# Tuning a nanobody against a mimivirus J domain

The starting design was a 120-residue nanobody that lay across the helices of the J domain of R445, a putative J domain-containing protein from Acanthamoeba polyphaga mimivirus. All structures and binding outcomes here were predicted from modelled complexes, and none was measured.

Target sequence: DLYKILGLTNDVCKESDCDERIRKAYARKAKKYHPDKYPGKKDIVEIFELITMAYDVLKDEKQRNEYNQRL

Starting nanobody: QVQLVESGGGLVQAGGSLRLSCAASGFTDDDPTTAWYRQAPGKQRELVAAIFDYDIAMYADFVKGRFTISRGNAKNTVYLQMNSLSVEDTAVYYCATFGLDEDGGILKYWGQGTQVTVSS

Backbone model:
């Protein structure tokens, strides 16, 4: 579940501020797993990439709506 | 008890194809997020492709449509179909799966890797 990767529930877009909540959730996760805080830690870099891929889908309204229809 | 086993690697001539398999066991969740990484000698490990729930796939830029990630009919198997291989694709290929702990932290599990060698 892409929302769970960002630390959200899949009902977050039933409210009017869905885009902002998704962006803030990404910012929080990105800060936690930022590679600059963990130099040389490949596992952290790879977790950061996963978080960013989930955000890339959810930040785009078209892709997000297509994903949500499958929930 | 999570275990990932890669298979399908080997020696192939440039322009050829290989299909890698990642078999997962010990998971209780359906369709865990799974990714293929590769590491060539002297280079850092890099993402090749990832597949999320509902078969949403993402690829590194260097793939350029040559590889396809998919899930098998058995939901514990993920494939990487690699076409149009070149010498630059020579690497050990690893699969990884990503789970969540109860605090929302991300847990990653690795396979042992499978060697892919592309000859000119």

Numbering runs sequentially along each chain and follows no antibody scheme. In the binder's CDR2 loop, Phe52 rested on the target's nonpolar Leu2, Ile5, Leu50 and Met53, while its neighbours reached target Asp1, Tyr67, Arg70 and Leu71. In CDR3, Phe98 and Ile106 met target Leu50, and Lys108 formed salt bridges with target Asp43 and Glu46, as did the binder's framework Arg45.

Each mutant was made from, and compared with, the best design so far, called the parent.

## The nonpolar centre

Binder threonine 33 to methionine with alanine 50 to isoleucine: a large predicted impairment. Thr33 had only grazed target Ile5 and Leu50, and Ala50 had sat against target Met53. The mutant could not be placed reliably on the target. Larger side chains may have crowded the centre, though neither edit was tested alone.

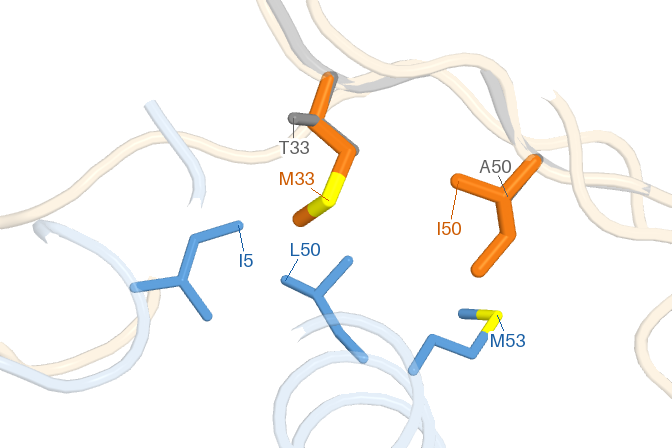
Threonine 33 to methionine and alanine 50 to isoleucine, overlaid on the parent's pose, with old side chains gray, new ones orange and target Ile5, Leu50 and Met53 blue. Here and below, any dashes link polar atoms that lie close in one sampled model; the text counts only contacts that most of the models share.

The phenylalanine 98 to tryptophan mutant was assessed next, and its predicted binding was far weaker than the parent's. Phe98 had leaned on target Leu50, whereas tryptophan yielded no trustworthy complex. Both are aromatic, so the size or shape of the double ring was a plausible cause.

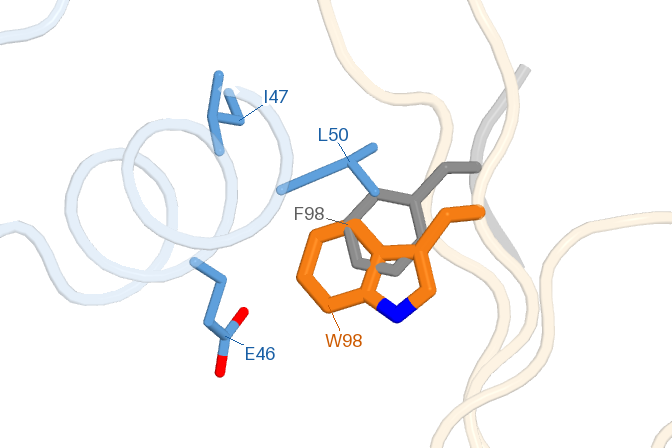
Phenylalanine 98 to tryptophan, near target Glu46, Ile47 and Leu50.

## The target's two ends and the CDR3 turn

Isoleucine 56 to phenylalanine with leucine 100 to phenylalanine was predicted to enhance affinity, and this mutant became the parent. In CDR2, Ile56 had touched only target Tyr67, while Phe56 also reached Leu2, Val57 and Arg70. In CDR3, Phe100 kept leucine's contact with target Lys4 and added Ile5. The broad rings probably covered more nonpolar surface, but their contributions could not be separated.

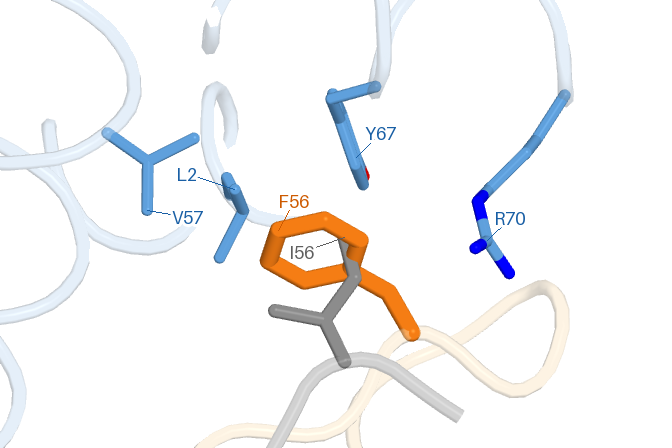
Isoleucine 56 to phenylalanine, among target Leu2, Val57, Tyr67 and Arg70.

When tyrosine 54 to phenylalanine and phenylalanine 100 to arginine were examined together, modelled binding was diminished. Phe54 still lay against target Arg70 and Leu71, but its backbone no longer hydrogen-bonded to Arg70. Arg100 gave up the packing on target Lys4 and Ile5 and brought a positive charge close to that lysine, suggesting repulsion as one cause.

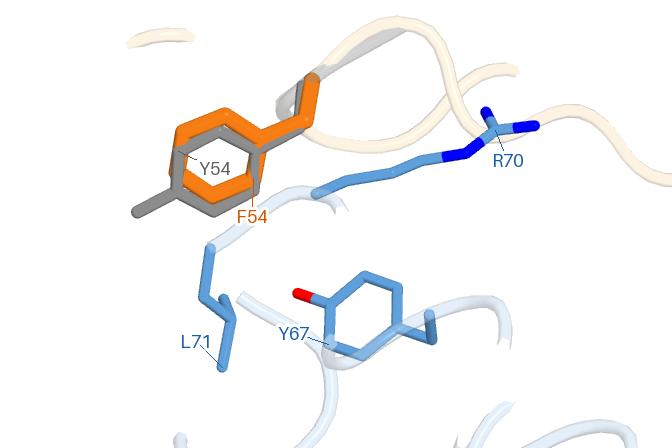
Tyrosine 54 to phenylalanine, beside target Tyr67, Arg70 and Leu71.

The computed affinity of the glycine 104 to glutamine mutant came out behind the parent's. The backbone of Gly104, in CDR3, had hydrogen-bonded to target Lys29; glutamine lost that bond and merely brushed target Tyr33. Glycine allows backbone angles that other residues resist, and the loop may have needed them.

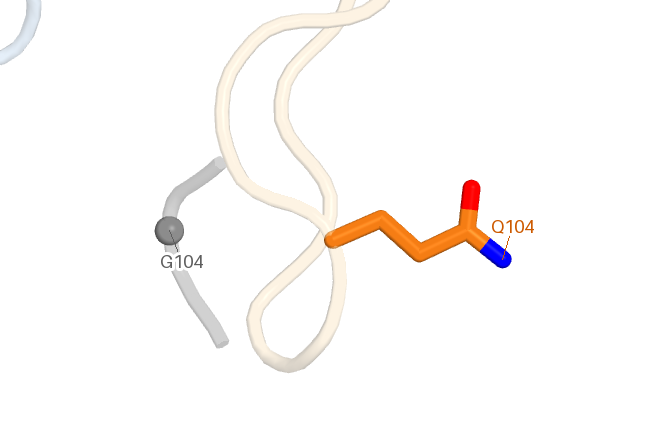
Glycine 104 to glutamine, with the parent overlaid on the mutant's pose and no target residue near enough to draw.

## Around target Asp1 and Lys4

As for phenylalanine 52 to aspartate, the binder was predicted to bind better, and the edit was carried forward. The ring had covered target Leu2, Ile5, Leu50 and Met53. Of these, aspartate kept only Leu2, but it packed against target Tyr67 and hydrogen-bonded to both Tyr67 and the backbone of Asp1.

The effects spread. Binder Asp53 lost its own bond to Tyr67 but escaped the like charge of target Asp1, and framework Tyr37 and Leu47 gained hydrogen bonds to target Glu46 and Glu49, respectively. A short polar side chain apparently let the whole nanobody settle differently.

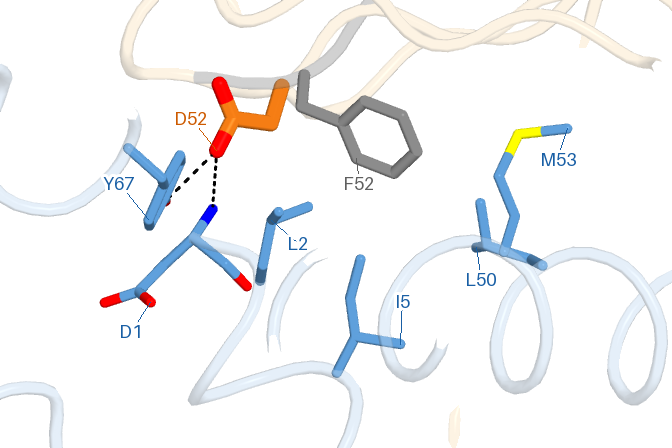
Phenylalanine 52 to aspartate, with target Asp1, Leu2, Ile5, Leu50, Met53 and Tyr67.

Tyrosine 54 to histidine with phenylalanine 100 to valine: a predicted impairment. His54 gained a hydrogen bond to target Asp1 but let go of Arg70, and Val100 touched target Lys4 without reaching Ile5. Binder Asp52 also lost its hold on target Asp1 and Leu2. Either edit could have been responsible for the decline.

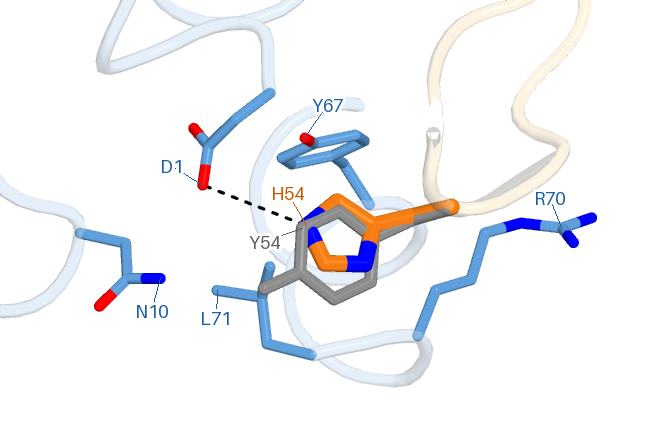
Tyrosine 54 to histidine, with target Asp1, Asn10, Tyr67, Arg70 and Leu71.

For the mutant combining phenylalanine 100 to valine with glycine 105 to asparagine, expected binding was weaker than the parent's. Gly105 had scarcely met target Lys32 and Tyr33, and asparagine added a hydrogen bond to Lys32. Valine again fell short of target Ile5. Bonds to flexible surface lysines compete with water, so this one may have offered little compensation.

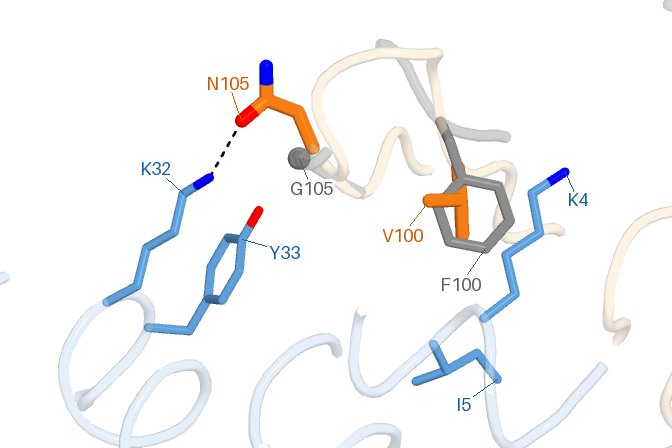
Phenylalanine 100 to valine and glycine 105 to asparagine, with target Lys4, Ile5, Lys32 and Tyr33.

Aspartate 52 to tyrosine was predicted to lower affinity sharply. The ring packed against target Leu2, Ile5 and Leu50, much as phenylalanine had, and aspartate's hydrogen bonds disappeared. Binder Asp53 was again near the charge of target Asp1, and the bonds from framework Tyr37 and Leu47 were lost. This reversal supported the idea that position 52 influenced how the entire binder sat.

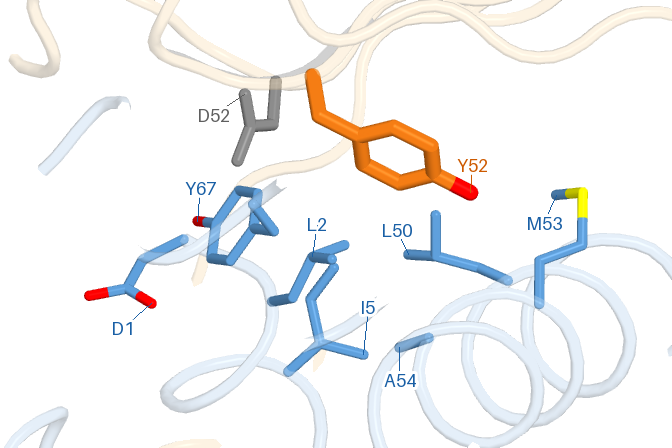
Aspartate 52 to tyrosine, among target residues including Asp1, Leu2, Ile5, Leu50 and Tyr67.

Aspartate 53 to serine was examined with phenylalanine 100 to leucine, and modelled binding was greatly diminished. Ser53 kept the hydrogen bond to the backbone of target Asp1 but no longer packed against that residue. Leu100 retained target Lys4 and lost Ile5, and binder Leu47 lost its bond to target Glu49. These modest changes did not fully explain so large a drop.

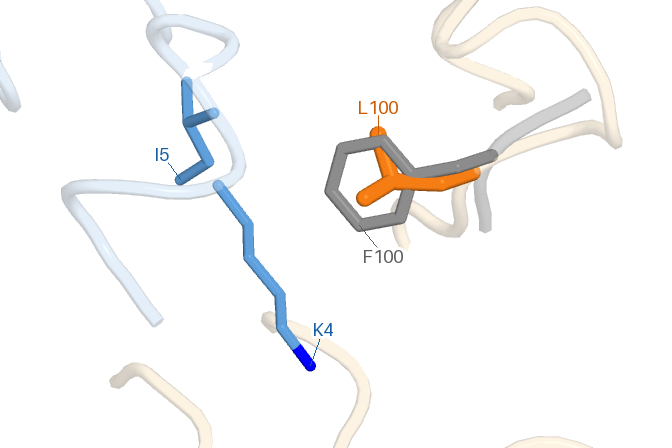
Phenylalanine 100 to leucine, beside target Lys4 and Ile5.

## From the CDR2 rim toward the centre

The predicted affinity of the tyrosine 54 to valine mutant came out about even with that of the parent, which was retained. Tyrosine had contacted target Asp1, Arg70 and Leu71, whereas valine lay against Tyr67 and Arg70. The backbone bond to Arg70 went, as did the bond from binder Asp52 to target Asp1. Neither those bonds nor the ring seemed indispensable, perhaps because the new packing made up for them.

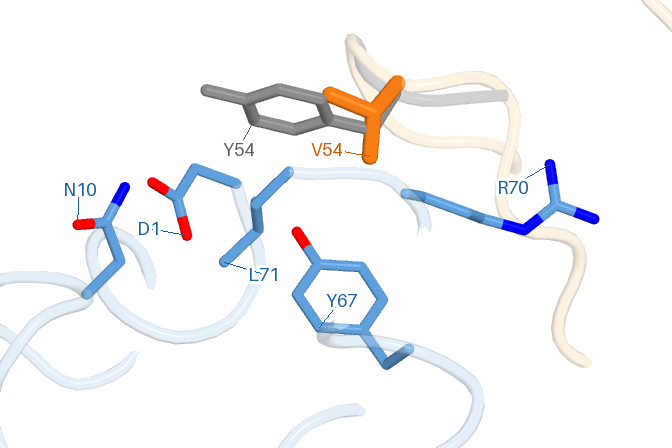
Tyrosine 54 to valine, with target Asp1, Asn10, Tyr67, Arg70 and Leu71.

As for methionine 58 to valine, the binder ended up with far worse predicted binding. Met58, in CDR2, had spanned target Leu2, Met53 and Val57, while valine reached only Met53. Both side chains are nonpolar, so methionine's length and flexibility were probably what suited this patch.

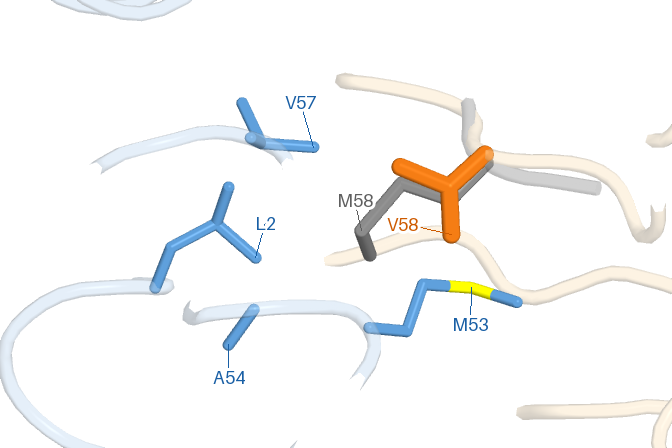
Methionine 58 to valine, facing target Leu2, Met53, Ala54 and Val57.

Phenylalanine 98 to lysine with phenylalanine 100 to glutamate: a severe predicted impairment. The rings had covered target Leu50, Lys4 and Ile5, and without them no dependable binding arrangement emerged. Charged groups are costly to strip of water, which likely made them a poor match for this largely nonpolar surface.

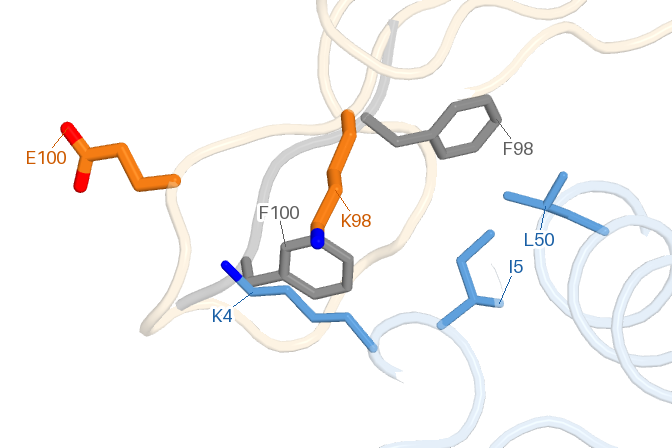
Phenylalanine 98 to lysine and phenylalanine 100 to glutamate, overlaid on the parent's pose by target Lys4, Ile5 and Leu50.

## CDR2 at the target's first residue

The mutant pairing aspartate 53 to serine with phenylalanine 100 to valine had weaker computed binding than the parent. Serine held the backbone of target Asp1 without aspartate's packing, and valine kept target Lys4 but missed Ile5. Framework Tyr37 and Leu47 also lost their hydrogen bonds, suggesting a shift across the interface.

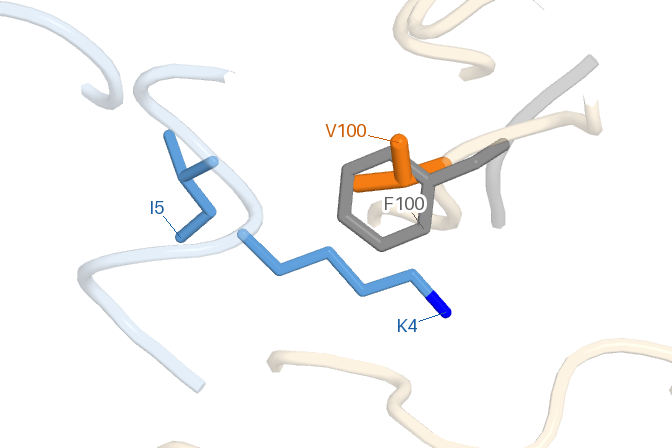
Phenylalanine 100 to valine, beside target Lys4 and Ile5.

Aspartate 53 to serine, on its own, was predicted to lower affinity. Again the bond to target Asp1 survived, while the packing there and the same framework bonds did not. A new hydrogen bond from binder Tyr54 to target Asn10 was evidently not enough. Serine therefore probably contributed to the earlier paired losses, and the steeper fall with leucine suggested that Phe100 had helped in that setting.

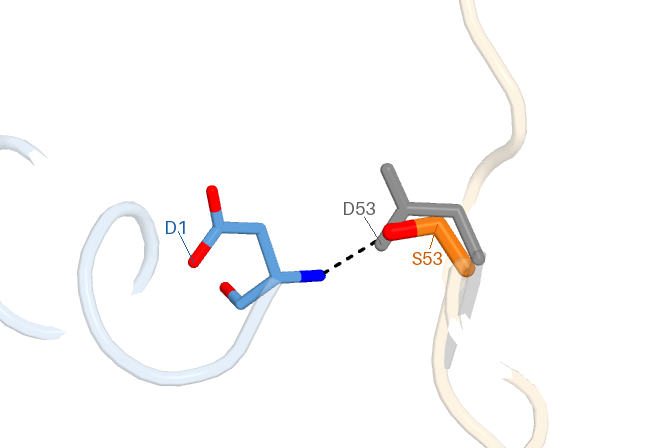
Aspartate 53 to serine, next to target Asp1.

When aspartate 53 to serine was examined alongside aspartate 55 to glycine, expected binding was diminished. Position 55 bonded to target Arg70 through its backbone, which glycine could still do. Serine once more lost the packing on target Asp1, and could by itself have accounted for the result.

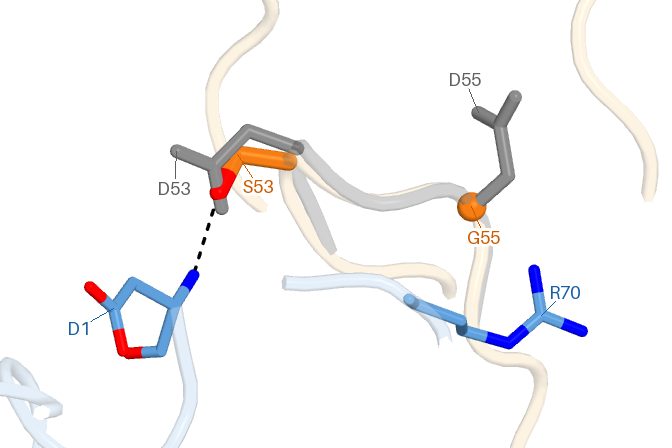
Aspartate 53 to serine and aspartate 55 to glycine, with target Asp1 and Arg70.

## CDR3 around target Ile47

With phenylalanine 100 to leucine and lysine 108 to leucine, predicted affinity came out ahead, and this mutant became the parent. Lys108 had formed a salt bridge with target Asp43; Leu108 instead lay against target Glu46 and Ile47. Leu100 kept target Lys4 and gave up Ile5, while binder Phe98 and Ile106 gained contacts with target Lys4 and Tyr33, respectively. Nonpolar packing may have been worth more than an exposed salt bridge, although neither edit was isolated.

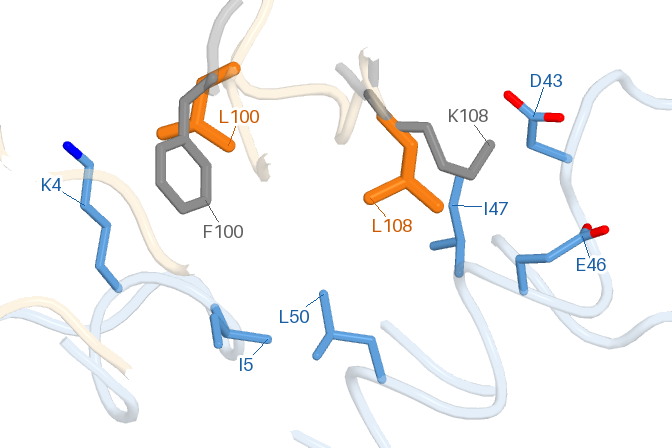
Lysine 108 to leucine and phenylalanine 100 to leucine, with target Lys4, Ile5, Asp43, Glu46, Ile47 and Leu50.

As for phenylalanine 56 to glutamate with isoleucine 106 to aspartate, the binder was expected to bind far worse. Glu56 formed a salt bridge with target Arg70 but abandoned Leu2 and Val57. Asp106 replaced packing on target Lys29 with a salt bridge and added a hydrogen bond to Tyr33, yet its charge sat against nonpolar Ile47. The new pairings probably could not repay the lost nonpolar contact and the cost of partly burying acids.

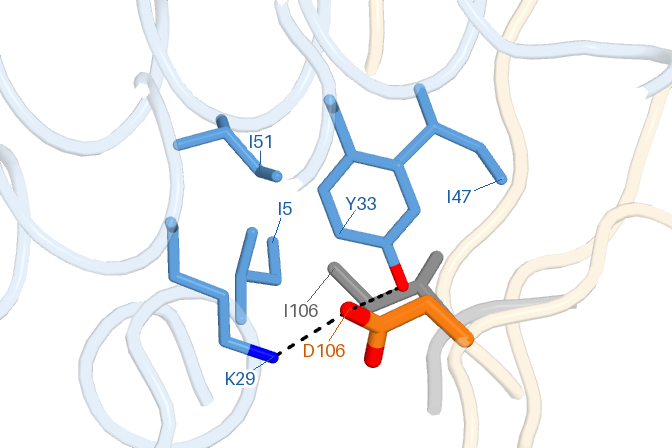
Isoleucine 106 to aspartate, among target Ile5, Lys29, Tyr33, Ile47 and Ile51.

## The interface as a whole

The best design of the series carried phenylalanine 52 to aspartate, isoleucine 56 to phenylalanine and lysine 108 to leucine, with position 100 back at its starting leucine. Its predicted binding was far better than the starting design's, and its interface was modelled with confidence.

Final nanobody: QVQLVESGGGLVQAGGSLRLSCAASGFTDDDPTTAWYRQAPGKQRELVAAIDDYDFAMYADFVKGRFTISRGNAKNTVYLQMNSLSVEDTAVYYCATFGLDEDGGILLYWGQGTQVTVSS

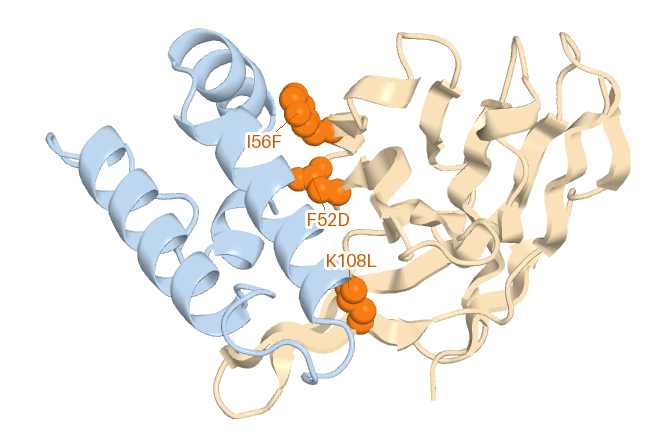
The whole final complex, with the target pale blue, the binder pale orange and side chains that differ from the start as orange spheres.

The predictions favored a binder with well-fitted nonpolar side chains: Phe56 and the long Met58 over target Leu2 and Val57, Phe98 on target Leu50, and Ile106 and Leu108 around target Ile47. Leucine or phenylalanine at 100 faced target Lys4 in every parent. Near target Asp1 and Tyr67, the preference was for aspartates at binder positions 52 and 53, and near target Lys29 it was for glycine at 104. Position 54 accepted valine as well as tyrosine. Framework Tyr37, Arg45, Leu47 and Trp110, never edited, held the target's acidic stretch of Asp43, Glu46 and Glu49.

Single edits argued against an aromatic ring at binder position 52, serine at 53, valine at 58, tryptophan at 98 and glutamine at 104. Paired edits argued, less specifically, against added bulk at 33 and 50, valine at 100, and charges at 56, 98, 100 and 106, even where a salt bridge could form.